# Reading a nanobody interface on an actinobacterial acetyltransferase domain

The target is a maltose/galactoside acetyltransferase domain-containing protein from Actinomycetes; the sequence shown may be one domain of it. The binder is a nanobody, a single antibody domain that usually grips with three loops, CDR1 to CDR3. The structures and every shift in binding described here are computed predictions, and no experiment has confirmed them.

Target sequence: MCDDPSVGEQADRLARGEWYLDDDELRERRLECWRRLDSFNGAAADDDAVRSRALASLFGEVGDGALVVPRFQCSYGHNIRLGASAFVNANGFFMDDALITIGADVRIGPGAQLMTALHPVDDHRRRREGWERAAPIVIGENTWLGASVTVGAGVSIGHNAVIGAGSVVLHDIPDHVVAAGSPARVIRRTPAEVEGLQREH

Starting nanobody: QVQLVESGGGLVQPGGSLRLSCVASGFTLSKSWVNWFRQAPGKEREFVAGVIGIVSYTYYADSVKGRFTVSRDDAKNTVYLQMNSLKPEDTGVYYCKRIDFKRLEDLWGQGTQVTVSS

Computed backbone of the complex, before any changes:
């Protein structure tokens, strides 16, 4: 992670998964992310080299052959890890207050929202006071998210899964399934291996 | 009933090593976010090291980087803290904590004493 001018208590709490209160240091980190987003989203349409360098500066990890179609938005950038040959279509919004890990060969349809941020649900007083925390999101390799999928905080989606367009994923999704809905539910299994048309339970 | 139980503490000379264990019952640690803390007498608890289990991402306080390592044994449902090159300032009660996004408060173990004395 480049350009962290100081380590503050609230940034440390956020990074440890604890409840925290937003502060000037965290706001400055998001401002830096916005500057890097400007570089990424502002690159000329045909200037893949500039766009690729901007993406590498923005994300914590960008695997070989991975691609993000502008426009893109995120909270910090440095908590996003994009695997080899992964593809993120236009208008992705990744709130990476905690780690977002995208496996190799993942395909993410346009308008996907990966939301790691949390506010207190039942503690109305702490919510009013501004307490937050964040929980990581993981998407396993070769999974396909249809257009306009929303993934909630702390969700793990397995490998070789398919999430139907418009779904709201609030619970973990196993490997080798098709899931859809709001909230998303498993509809059926997919084969564990496509070659040879094998069936797996 | 969910529990975390730490073990492996003891008395060791400066420069020595210890391995602490954090064993979970009632839930699976392999995907859990687990942090280690320590508390010296008269001091507040301080962060030592952690692991975000689902992605196997480990991170450390500056004071222990290069000396301490977090690891897991999923078959034993255990998170370890390997402590090398121990110093007197590492003395304290060591706690593991599991981050629980569904509860108001996270789950703590009861602690294990580590004493580094020449």
């Amino acid at each position: 992670m480049c350009d962290d001018p100081s380590v503050g208590e609230q940034a440390d709490r956020l990074a440890r998964g604890e409840w925290y209160l937003d502060d000037d240091e965290l706001r400055e980190r998001r401002l830096e992310c916005w500057r890097r987003l400007d570089s990424f989203n502002g690159a000329a349409a045909d200037d893949d080299a500039v766009r690729s360098r901007a993406l590498a500066s923005l994300f914590g990890e960008v695997g070989d052959g991975a691609l993000v179609v502008p426009r893109f938005q995120c909270s910090y950038g440095h908590n996003i890890r994009l695997g080899a040959s992964a593809f993120v279509n236009a208008n992705g919004f990744f709130m990476d207050d905690a780690l977002i890990t995208i496996g190799a060969d993942v395909r993410i349809g346009p308008g996907a929202q990966l939301m790691t941020a949390l506010h207190p649900v039942d503690d109305h007083r702490r919510r009013r006071e501004g307490w937050e925390r964040a929980a990581p999101i993981v998407i396993g390799e070769n999974t396909w998210l249809g257009a306009s999928v929303t993934v909630g905080a702390g969700v793990s989606i397995g490998h070789n899964a398919v999430i139907g367009a418009g779904s709201v994923v609030l619970h973990d999704i196993p490997d080798h399934v098709v899931a859809a809905g709001s909230p998303a539910r498993v509809i059926r299994r997919t084969p564990a291996e496509v070659e040879g048309l094998q069936r797996e339970h | 009933q969910v529990q975390l139980v730490e073990s492996g503490g003891g008395l060791v000379q400066p420069g020595g090593s210890l391995r602490l264990s954090c064993v979970a019952s009632g839930f699976t640690l392999s995907k859990s976010w687990v942090n280690w803390f320590r508390q010296a007498p008269g001091k507040e608890r301080e962060f030592v090291a952690g692991v975000i289990g689902i992605v196997s991402y480990t991170y450390y306080a500056d004071s222990v980087k290069g000396r301490f390592t977090v690891s897991r044994d999923d078959a034993k449902n255990t998170v370890y803290l390997q402590m090398n090159s121990l110093k007197p300032e590492d003395t304290g009660v060591y706690y593991c904590k599991r981050i629980d996004f569904k509860r108001l408060e996270d789950l703590w173990g009861q602690g294990t004493q580590v004493t580094v004395s020449s």

Residue numbers run sequentially along each chain, not by an antibody scheme.

The site on the target combines a helix carrying D12, A15 and R16 with loops and strands around it. Acidic residues (E18, D122, D123) and basic ones (R16, R126, R133) sit among small or greasy ones such as L99, A135, P136 and V138. In the starting model, binder W33 (CDR1) packs on the R16 and P136 area, CDR2 lies over L99 and V138, and CDR3 places K97 against E18 and D106 against R133, two salt bridges.

Each variant below is compared with the running best, which at first is the starting design. Try to guess each answer before reading it.

## 1. F101P and L104F

Binder F101, in CDR3, packs on target L118, R133, A134, A135 and P136. Nearby L104 packs on D123, and its backbone hydrogen-bonds to W19. What if F101 becomes proline and L104 becomes phenylalanine?

Result: Predicted binding is essentially unchanged, and the running best stays as it is. P101 keeps only A135, while F104 packs on P120 and D122. The new aromatic contacts may offset some of the lost ones.

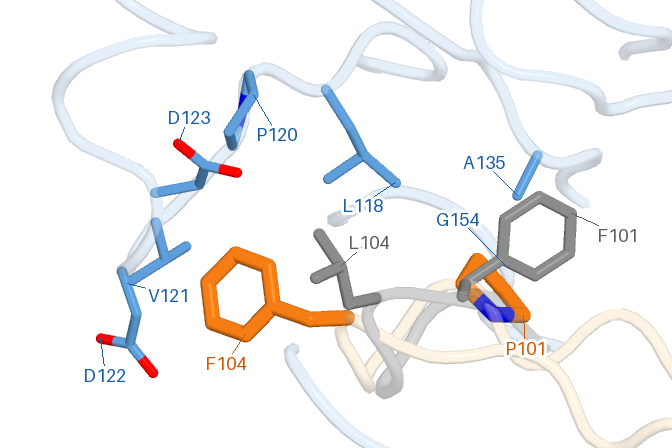
Close-up of F101P and L104F, with old side chains gray, new ones orange and target residues, including L118, D123 and A135, blue. Only one of the repeated predictions is pictured each time, with dashes for its possible hydrogen bonds; the description keeps to bonds found in a majority of the models.

## 2. I52V and I99G

I52 in CDR2 packs on target L99, and I99 in CDR3 packs on G17. How much does it matter to trim the first to valine and the second to glycine?

Result: Predicted binding is much weaker, so neither replacement is kept. The model no longer settles on a reliable placement, leaving no new contacts to read. Glycine has no side chain to pack with, which may contribute, but the pair does not show which replacement is to blame.

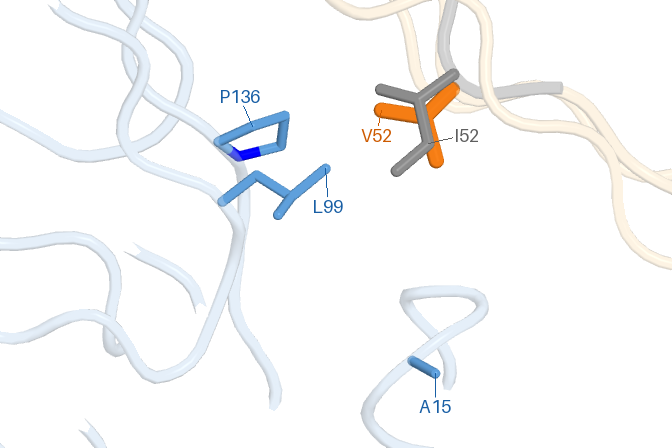
Close-up of I52V near target residues A15, L99 and P136.

## 3. N35D and D106L

The side chain of N35, in CDR1, hydrogen-bonds to the backbone of target R16. D106, in CDR3, forms a salt bridge with R133. Can aspartate replace the first while leucine replaces the second?

Result: The variant is set aside, with predicted binding much weaker and no dependable pose. Leucine is uncharged and cannot keep the salt bridge to R133, a likely part of the cost. The effect of N35D remains unseparated.

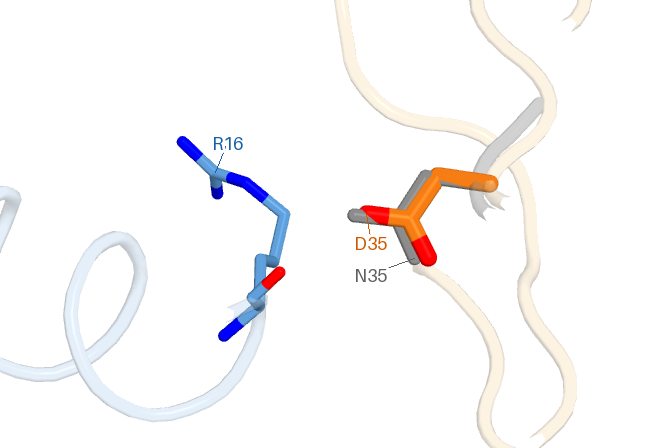
Close-up of N35D laid onto the earlier design's pose, beside target R16.

## 4. V55Y and L104V

V55, in CDR2, only grazes target L99, T101 and V138. L104 still packs on D123 and bonds to W19 through its backbone. Is there room for a tyrosine at 55, with a smaller valine at 104?

Result: Much weaker predicted binding follows, again without a trustworthy pose, and the running best stands. Tyrosine is far bulkier than valine and may crowd this spot, although L104V could also be responsible.

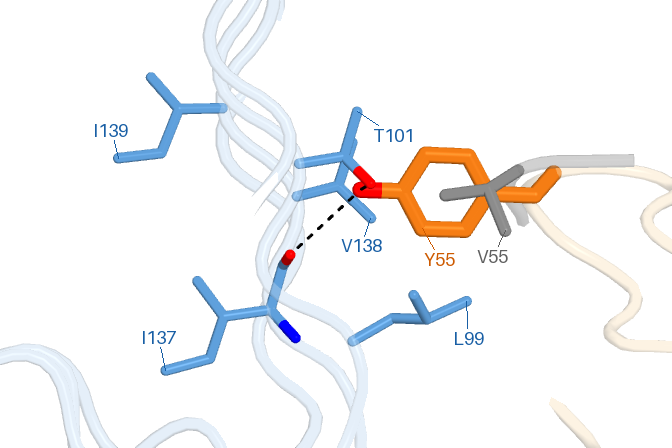
Close-up of V55Y near target residues L99, T101 and V138.

## 5. W33Q and F101V

W33 packs on target A15, R16, G17 and P136, while F101 covers the stretch from L118 to P136. What happens if both large aromatics go, giving way to glutamine and valine?

Result: Predicted binding hardly moves, and the running best is retained. Q33 hydrogen-bonds to the backbone of R16, and V101 still packs on L118 and A135. N35 gains a hydrogen bond to E18, but backbone bonds from D100 to R133 and from L104 to W19 disappear. Gains and losses may roughly cancel.

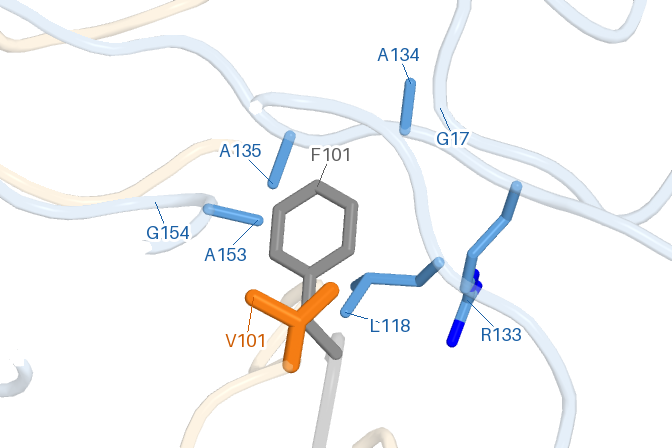
Close-up of F101V near target residues L118, R133 and A135.

## 6. W33F

Now only W33 changes, with its contacts to A15, R16, G17 and P136 at stake. Is phenylalanine, a smaller aromatic, enough?

Result: Here predicted binding is weaker, and W33 stays. F33 still packs on R16, G17 and P136 but loses A15. K31 gains a salt bridge with D172 and N35 a hydrogen bond to E18, yet D100 loses its backbone bond to R133. The smaller ring's reduced contact is a plausible reason.

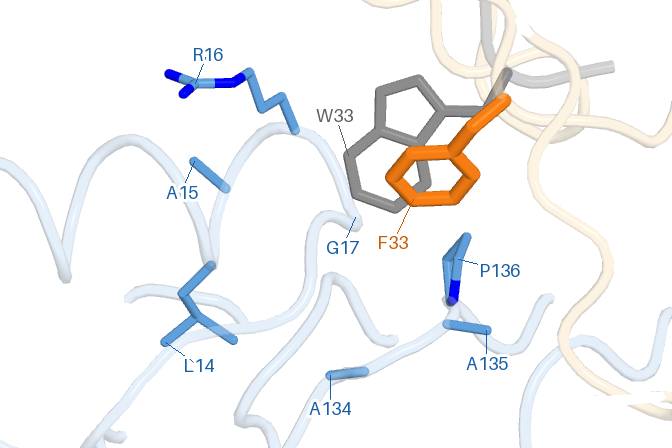
Close-up of W33F near target residues A15, R16, G17 and P136.

## 7. Y57R and D106Y

Y57, in CDR2, packs on target R81 and L99; D106 pairs with R133. What if the first becomes arginine and the second tyrosine?

Result: Predicted binding is much weaker, the pose is unreliable, and both replacements are dropped. Charge is a likely problem: R57 would bring a second positive group towards R81, and Y106 cannot replace the negative charge facing R133. The two effects are not separated.

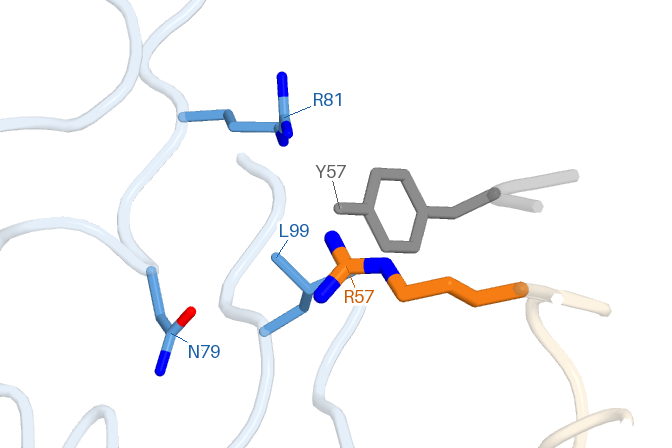
Close-up of Y57R near target residues N79, R81 and L99.

## 8. I54W and K97R

I54, in CDR2, packs on target V138 and S156. K97, in CDR3, forms a salt bridge with E18. Would tryptophan at 54 and arginine at 97 do more?

Result: Predicted binding is stronger, and both replacements carry forward into a new running best. W54 packs on P136 and G154, and its side chain hydrogen-bonds to the backbone of P136. R97 keeps the salt bridge and also packs on E18. Tryptophan's larger aromatic surface probably helps, though the pair leaves the credit shared.

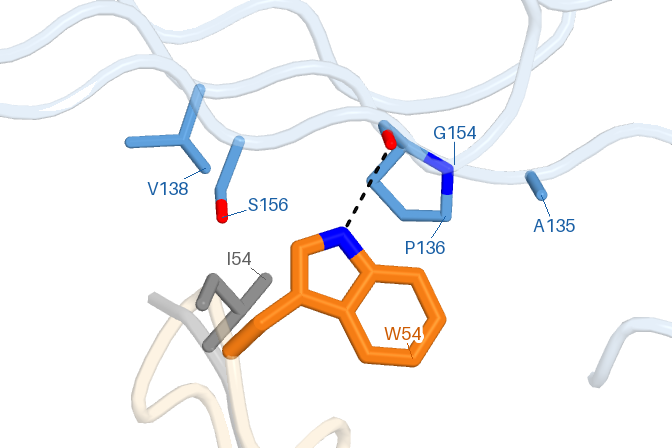
Close-up of I54W near target residues P136, V138, G154 and S156.

## 9. N35P and L104P

N35 holds the backbone of target R16, and L104 still contacts W19 and D123. Can either position accept proline when both change together?

Result: No dependable pose survives, predicted binding is much weaker, and the running best is unchanged. Proline is rigid and lacks asparagine's polar side chain, so it probably suits position 35 poorly; the share owed to L104P is unknown.

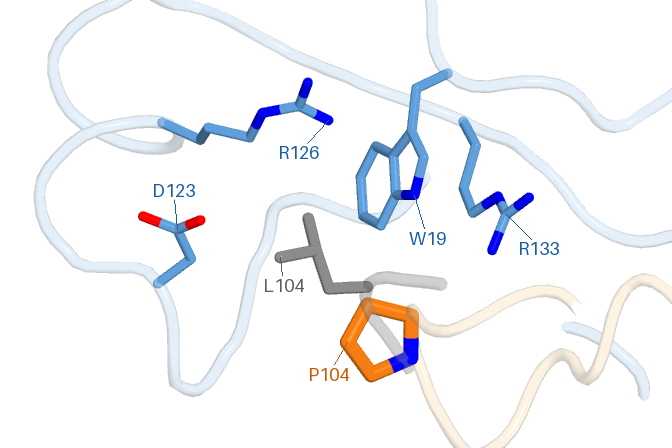
Close-up of L104P laid onto the earlier design's pose, near target residues W19, D123 and R126.

## 10. W33R and F101V

W33 now packs on target R16, G17, A135 and P136, and F101 on L118, A135 and G154. What does a positive charge at 33 do, with valine at 101?

Result: Much weaker predicted binding, with no reliable pose, rules the variant out. R33 would place like charge near R16, a plausible source of trouble. V101 appeared earlier without harm, which adds to the suspicion about R33 without proving it.

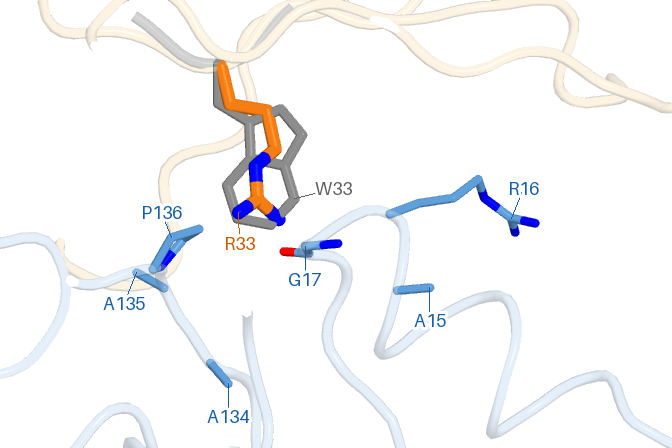
Close-up of W33R laid onto the earlier design's pose, near target residues R16, G17, A135 and P136.

## 11. R97K and L104E

R97 packs on and pairs with target E18; L104 packs on D123 and bonds to W19 through its backbone. What if lysine returns at 97 and glutamate enters at 104, close to acidic D122 and D123 but also to basic R126?

Result: Predicted binding is stronger, and K97 and E104 join the running best. K97 preserves the salt bridge with E18. E104 makes only light contact with its surroundings, from W19 to R126, so the contacts do not explain the gain, nor do they divide it between the two replacements.

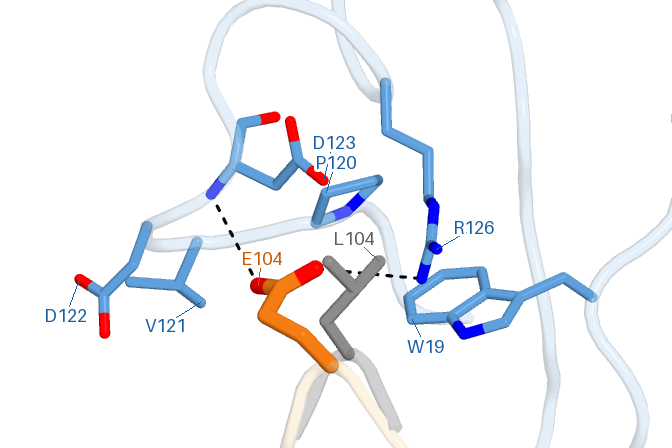
Close-up of L104E near target residues W19, D122, D123 and R126.

## 12. W33F and K102L

W33 packs on target R16, G17, A135 and P136, whereas K102, in CDR3, just brushes A153. Does phenylalanine fare differently at 33 in this new setting, alongside leucine at 102?

Result: Predicted binding is about level, so the running best keeps W33 and K102. F33 packs on the same four residues as W33. K31 gains hydrogen bonds to S156 and the backbone of G154, and N35 gains one to E18, while L102 has no lasting contact. The added bonds bring no visible benefit here.

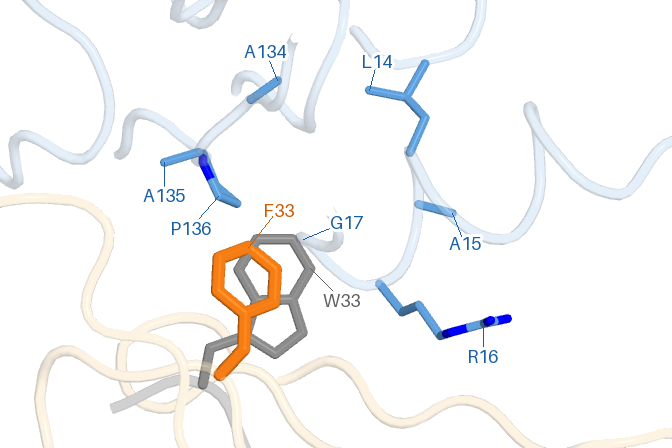
Close-up of W33F near target residues R16, G17, A135 and P136.

## 13. W33F and F101V

The same W33 contacts are in play, this time with F101, which packs on target L118, A135 and G154. What if phenylalanine at 33 is combined with valine at 101?

Result: Predicted binding is stronger, and F33 and V101 both enter the running best. F33 keeps all four of W33's packing partners, and V101 packs on L118, R133 and A135. K31 and N35 gain the same hydrogen bonds as in the previous variant, so those bonds alone do not account for the improvement.

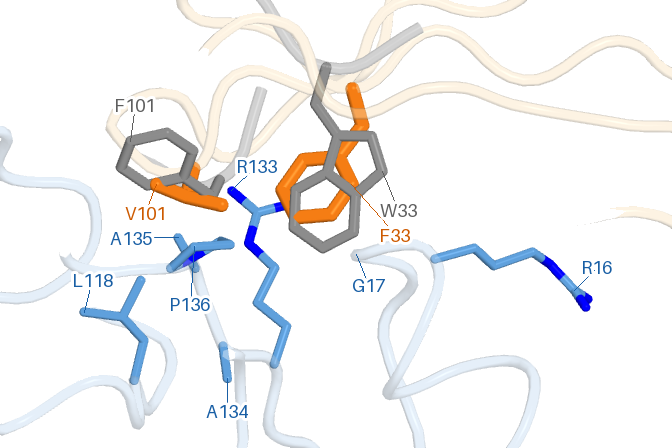
Close-up of W33F and F101V near target residues R16, L118, R133, A135 and P136.

## 14. K31T and E104D

K31, in CDR1, forms a salt bridge with target D172 and hydrogen-bonds to S156 and the backbone of G154. E104 now packs on P120 and D122, with side-chain bonds to the backbone of V121 and D123. Can threonine and the shorter aspartate take over?

Result: Predicted binding is weaker, and K31 and E104 remain. T31 merely skims D172, while D104 keeps several backbone bonds but sits close to like-charged D122. Losing lysine's positive charge opposite D172 probably hurts, though E104D may share the blame.

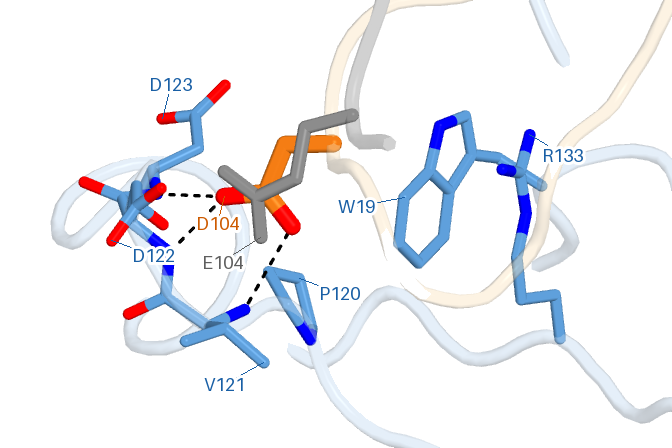
Close-up of E104D near target residues P120, V121, D122 and D123.

## 15. F33V and K102E

F33 packs on target R16, G17, A135 and P136; K102 lightly touches L170 and H171. What if valine replaces the aromatic and glutamate reverses the charge at 102?

Result: Predicted binding is much weaker, and the running best holds. V33 only grazes R16, and E102 only H171. Valine is too small to replace the ring's broad packing, a likely reason, although K102E is not ruled out.

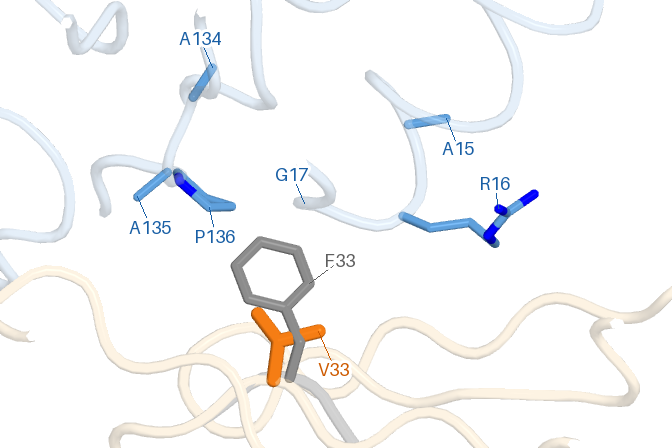
Close-up of F33V near target residues R16, G17, A135 and P136.

## 16. F33T and N35G

F33 has the same four packing partners, and N35 hydrogen-bonds to target E18 and the backbone of R16. Could threonine and glycine stand in for them?

Result: They are rejected: predicted binding is much weaker and the pose cannot be trusted. Threonine is small and glycine has no side chain to form N35's bonds, so both losses could matter.

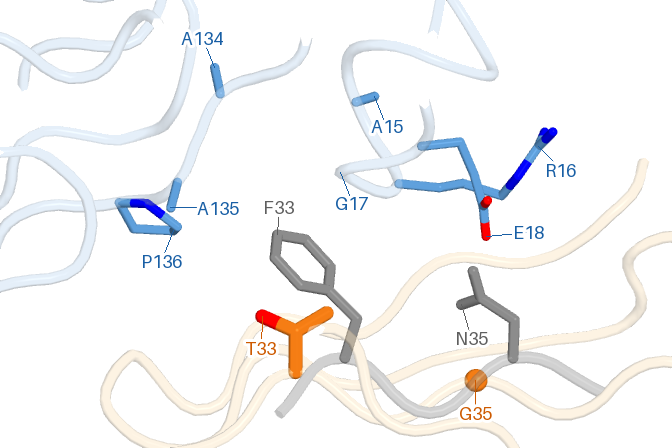
Close-up of F33T and N35G near target residues R16, G17, E18 and P136.

## 17. Y59Q

Y59, in CDR2, packs on target R16. What does a polar, non-aromatic glutamine do there on its own?

Result: Predicted binding is stronger, and Q59 is carried forward. Its side chain hydrogen-bonds to R16 and to the backbone of D12 while packing on both. Y57 shifts its packing from L99 to A15. Glutamine's polar side chain likely suits this charged patch, and as the only replacement it earns the credit.

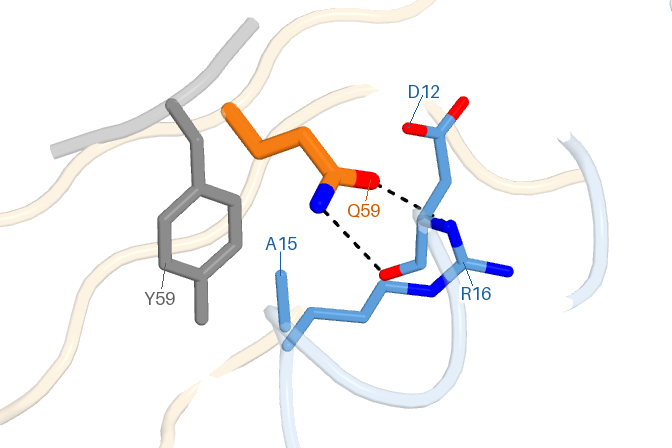
Close-up of Y59Q near target residues D12, A15 and R16.

## 18. V55L and V101Y

V55 packs on target L99 and P136, and V101 on L118, R133 and A135. Would more bulk at both positions, leucine and tyrosine, improve the fit?

Result: Predicted binding is weaker, and both valines stay. Y101 gains contacts with A153 and G154, including a hydrogen bond to the backbone of G154, but loses R133. L55 trades P136 for V138, and W54 swaps its bond to P136's backbone for one to G154's. The contacts do not clearly explain the decline.

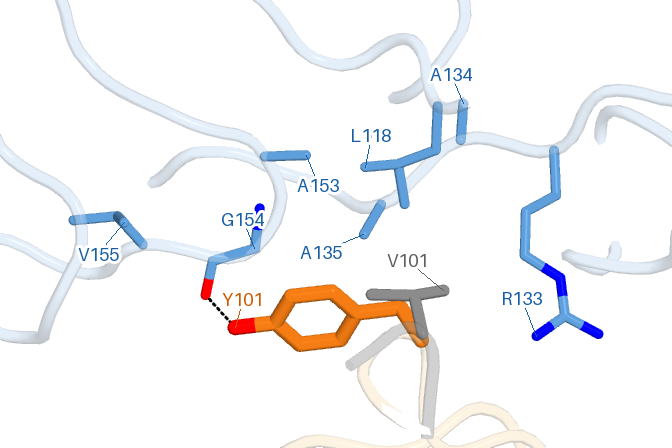
Close-up of V101Y near target residues L118, R133, A135 and G154.

## The design that remains

The overall best is the variant from Y59Q. It differs from the start by W33F, I54W, Y59Q, F101V and L104E, and its predicted binding is far stronger than the starting design's.

Final nanobody: QVQLVESGGGLVQPGGSLRLSCVASGFTLSKSFVNWFRQAPGKEREFVAGVIGWVSYTQYADSVKGRFTVSRDDAKNTVYLQMNSLKPEDTGVYYCKRIDVKREEDLWGQGTQVTVSS

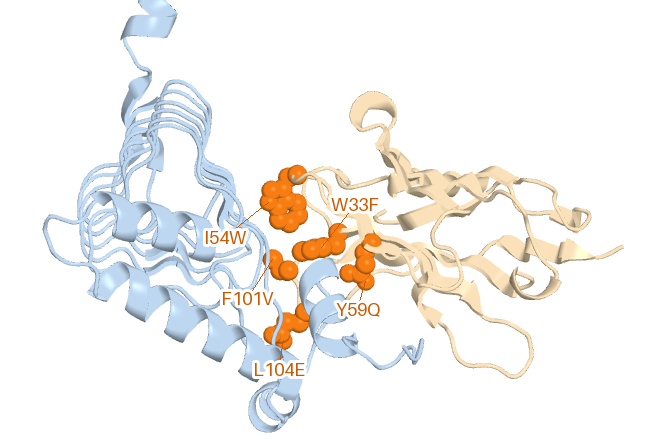
The whole final complex, with the target pale blue, the binder pale orange and the side chains that differ from the start shown as orange spheres.

## What this target wants from a binder

The predictions favor an aromatic at 33, packed on target R16, G17, A135 and P136. Phenylalanine's value depends on its surroundings: alone it weakens the starting design, yet with V101 it helps a later one. Arginine, valine and threonine all appear in much weaker variants.

Beside it, polar N35 reaches R16 and E18; aspartate, proline and glycine there each belong to a failed pair. K31 is worth keeping opposite D172.

In CDR2, the clearest lesson is Q59, tested alone, whose polar side chain serves D12 and R16. W54 is favored near P136 and G154, and a compact valine at 55, though these rest on paired replacements.

In CDR3, the predictions favor a positive charge at 97 for E18 and a negative one at 106 for R133. Valine suits 101, where added bulk coincides with a loss. Glutamate is favored at 104, for reasons the contacts leave open.

What to avoid, then, is like charge near R16, lost salt-bridge partners, and small residues where the aromatic at 33 belongs.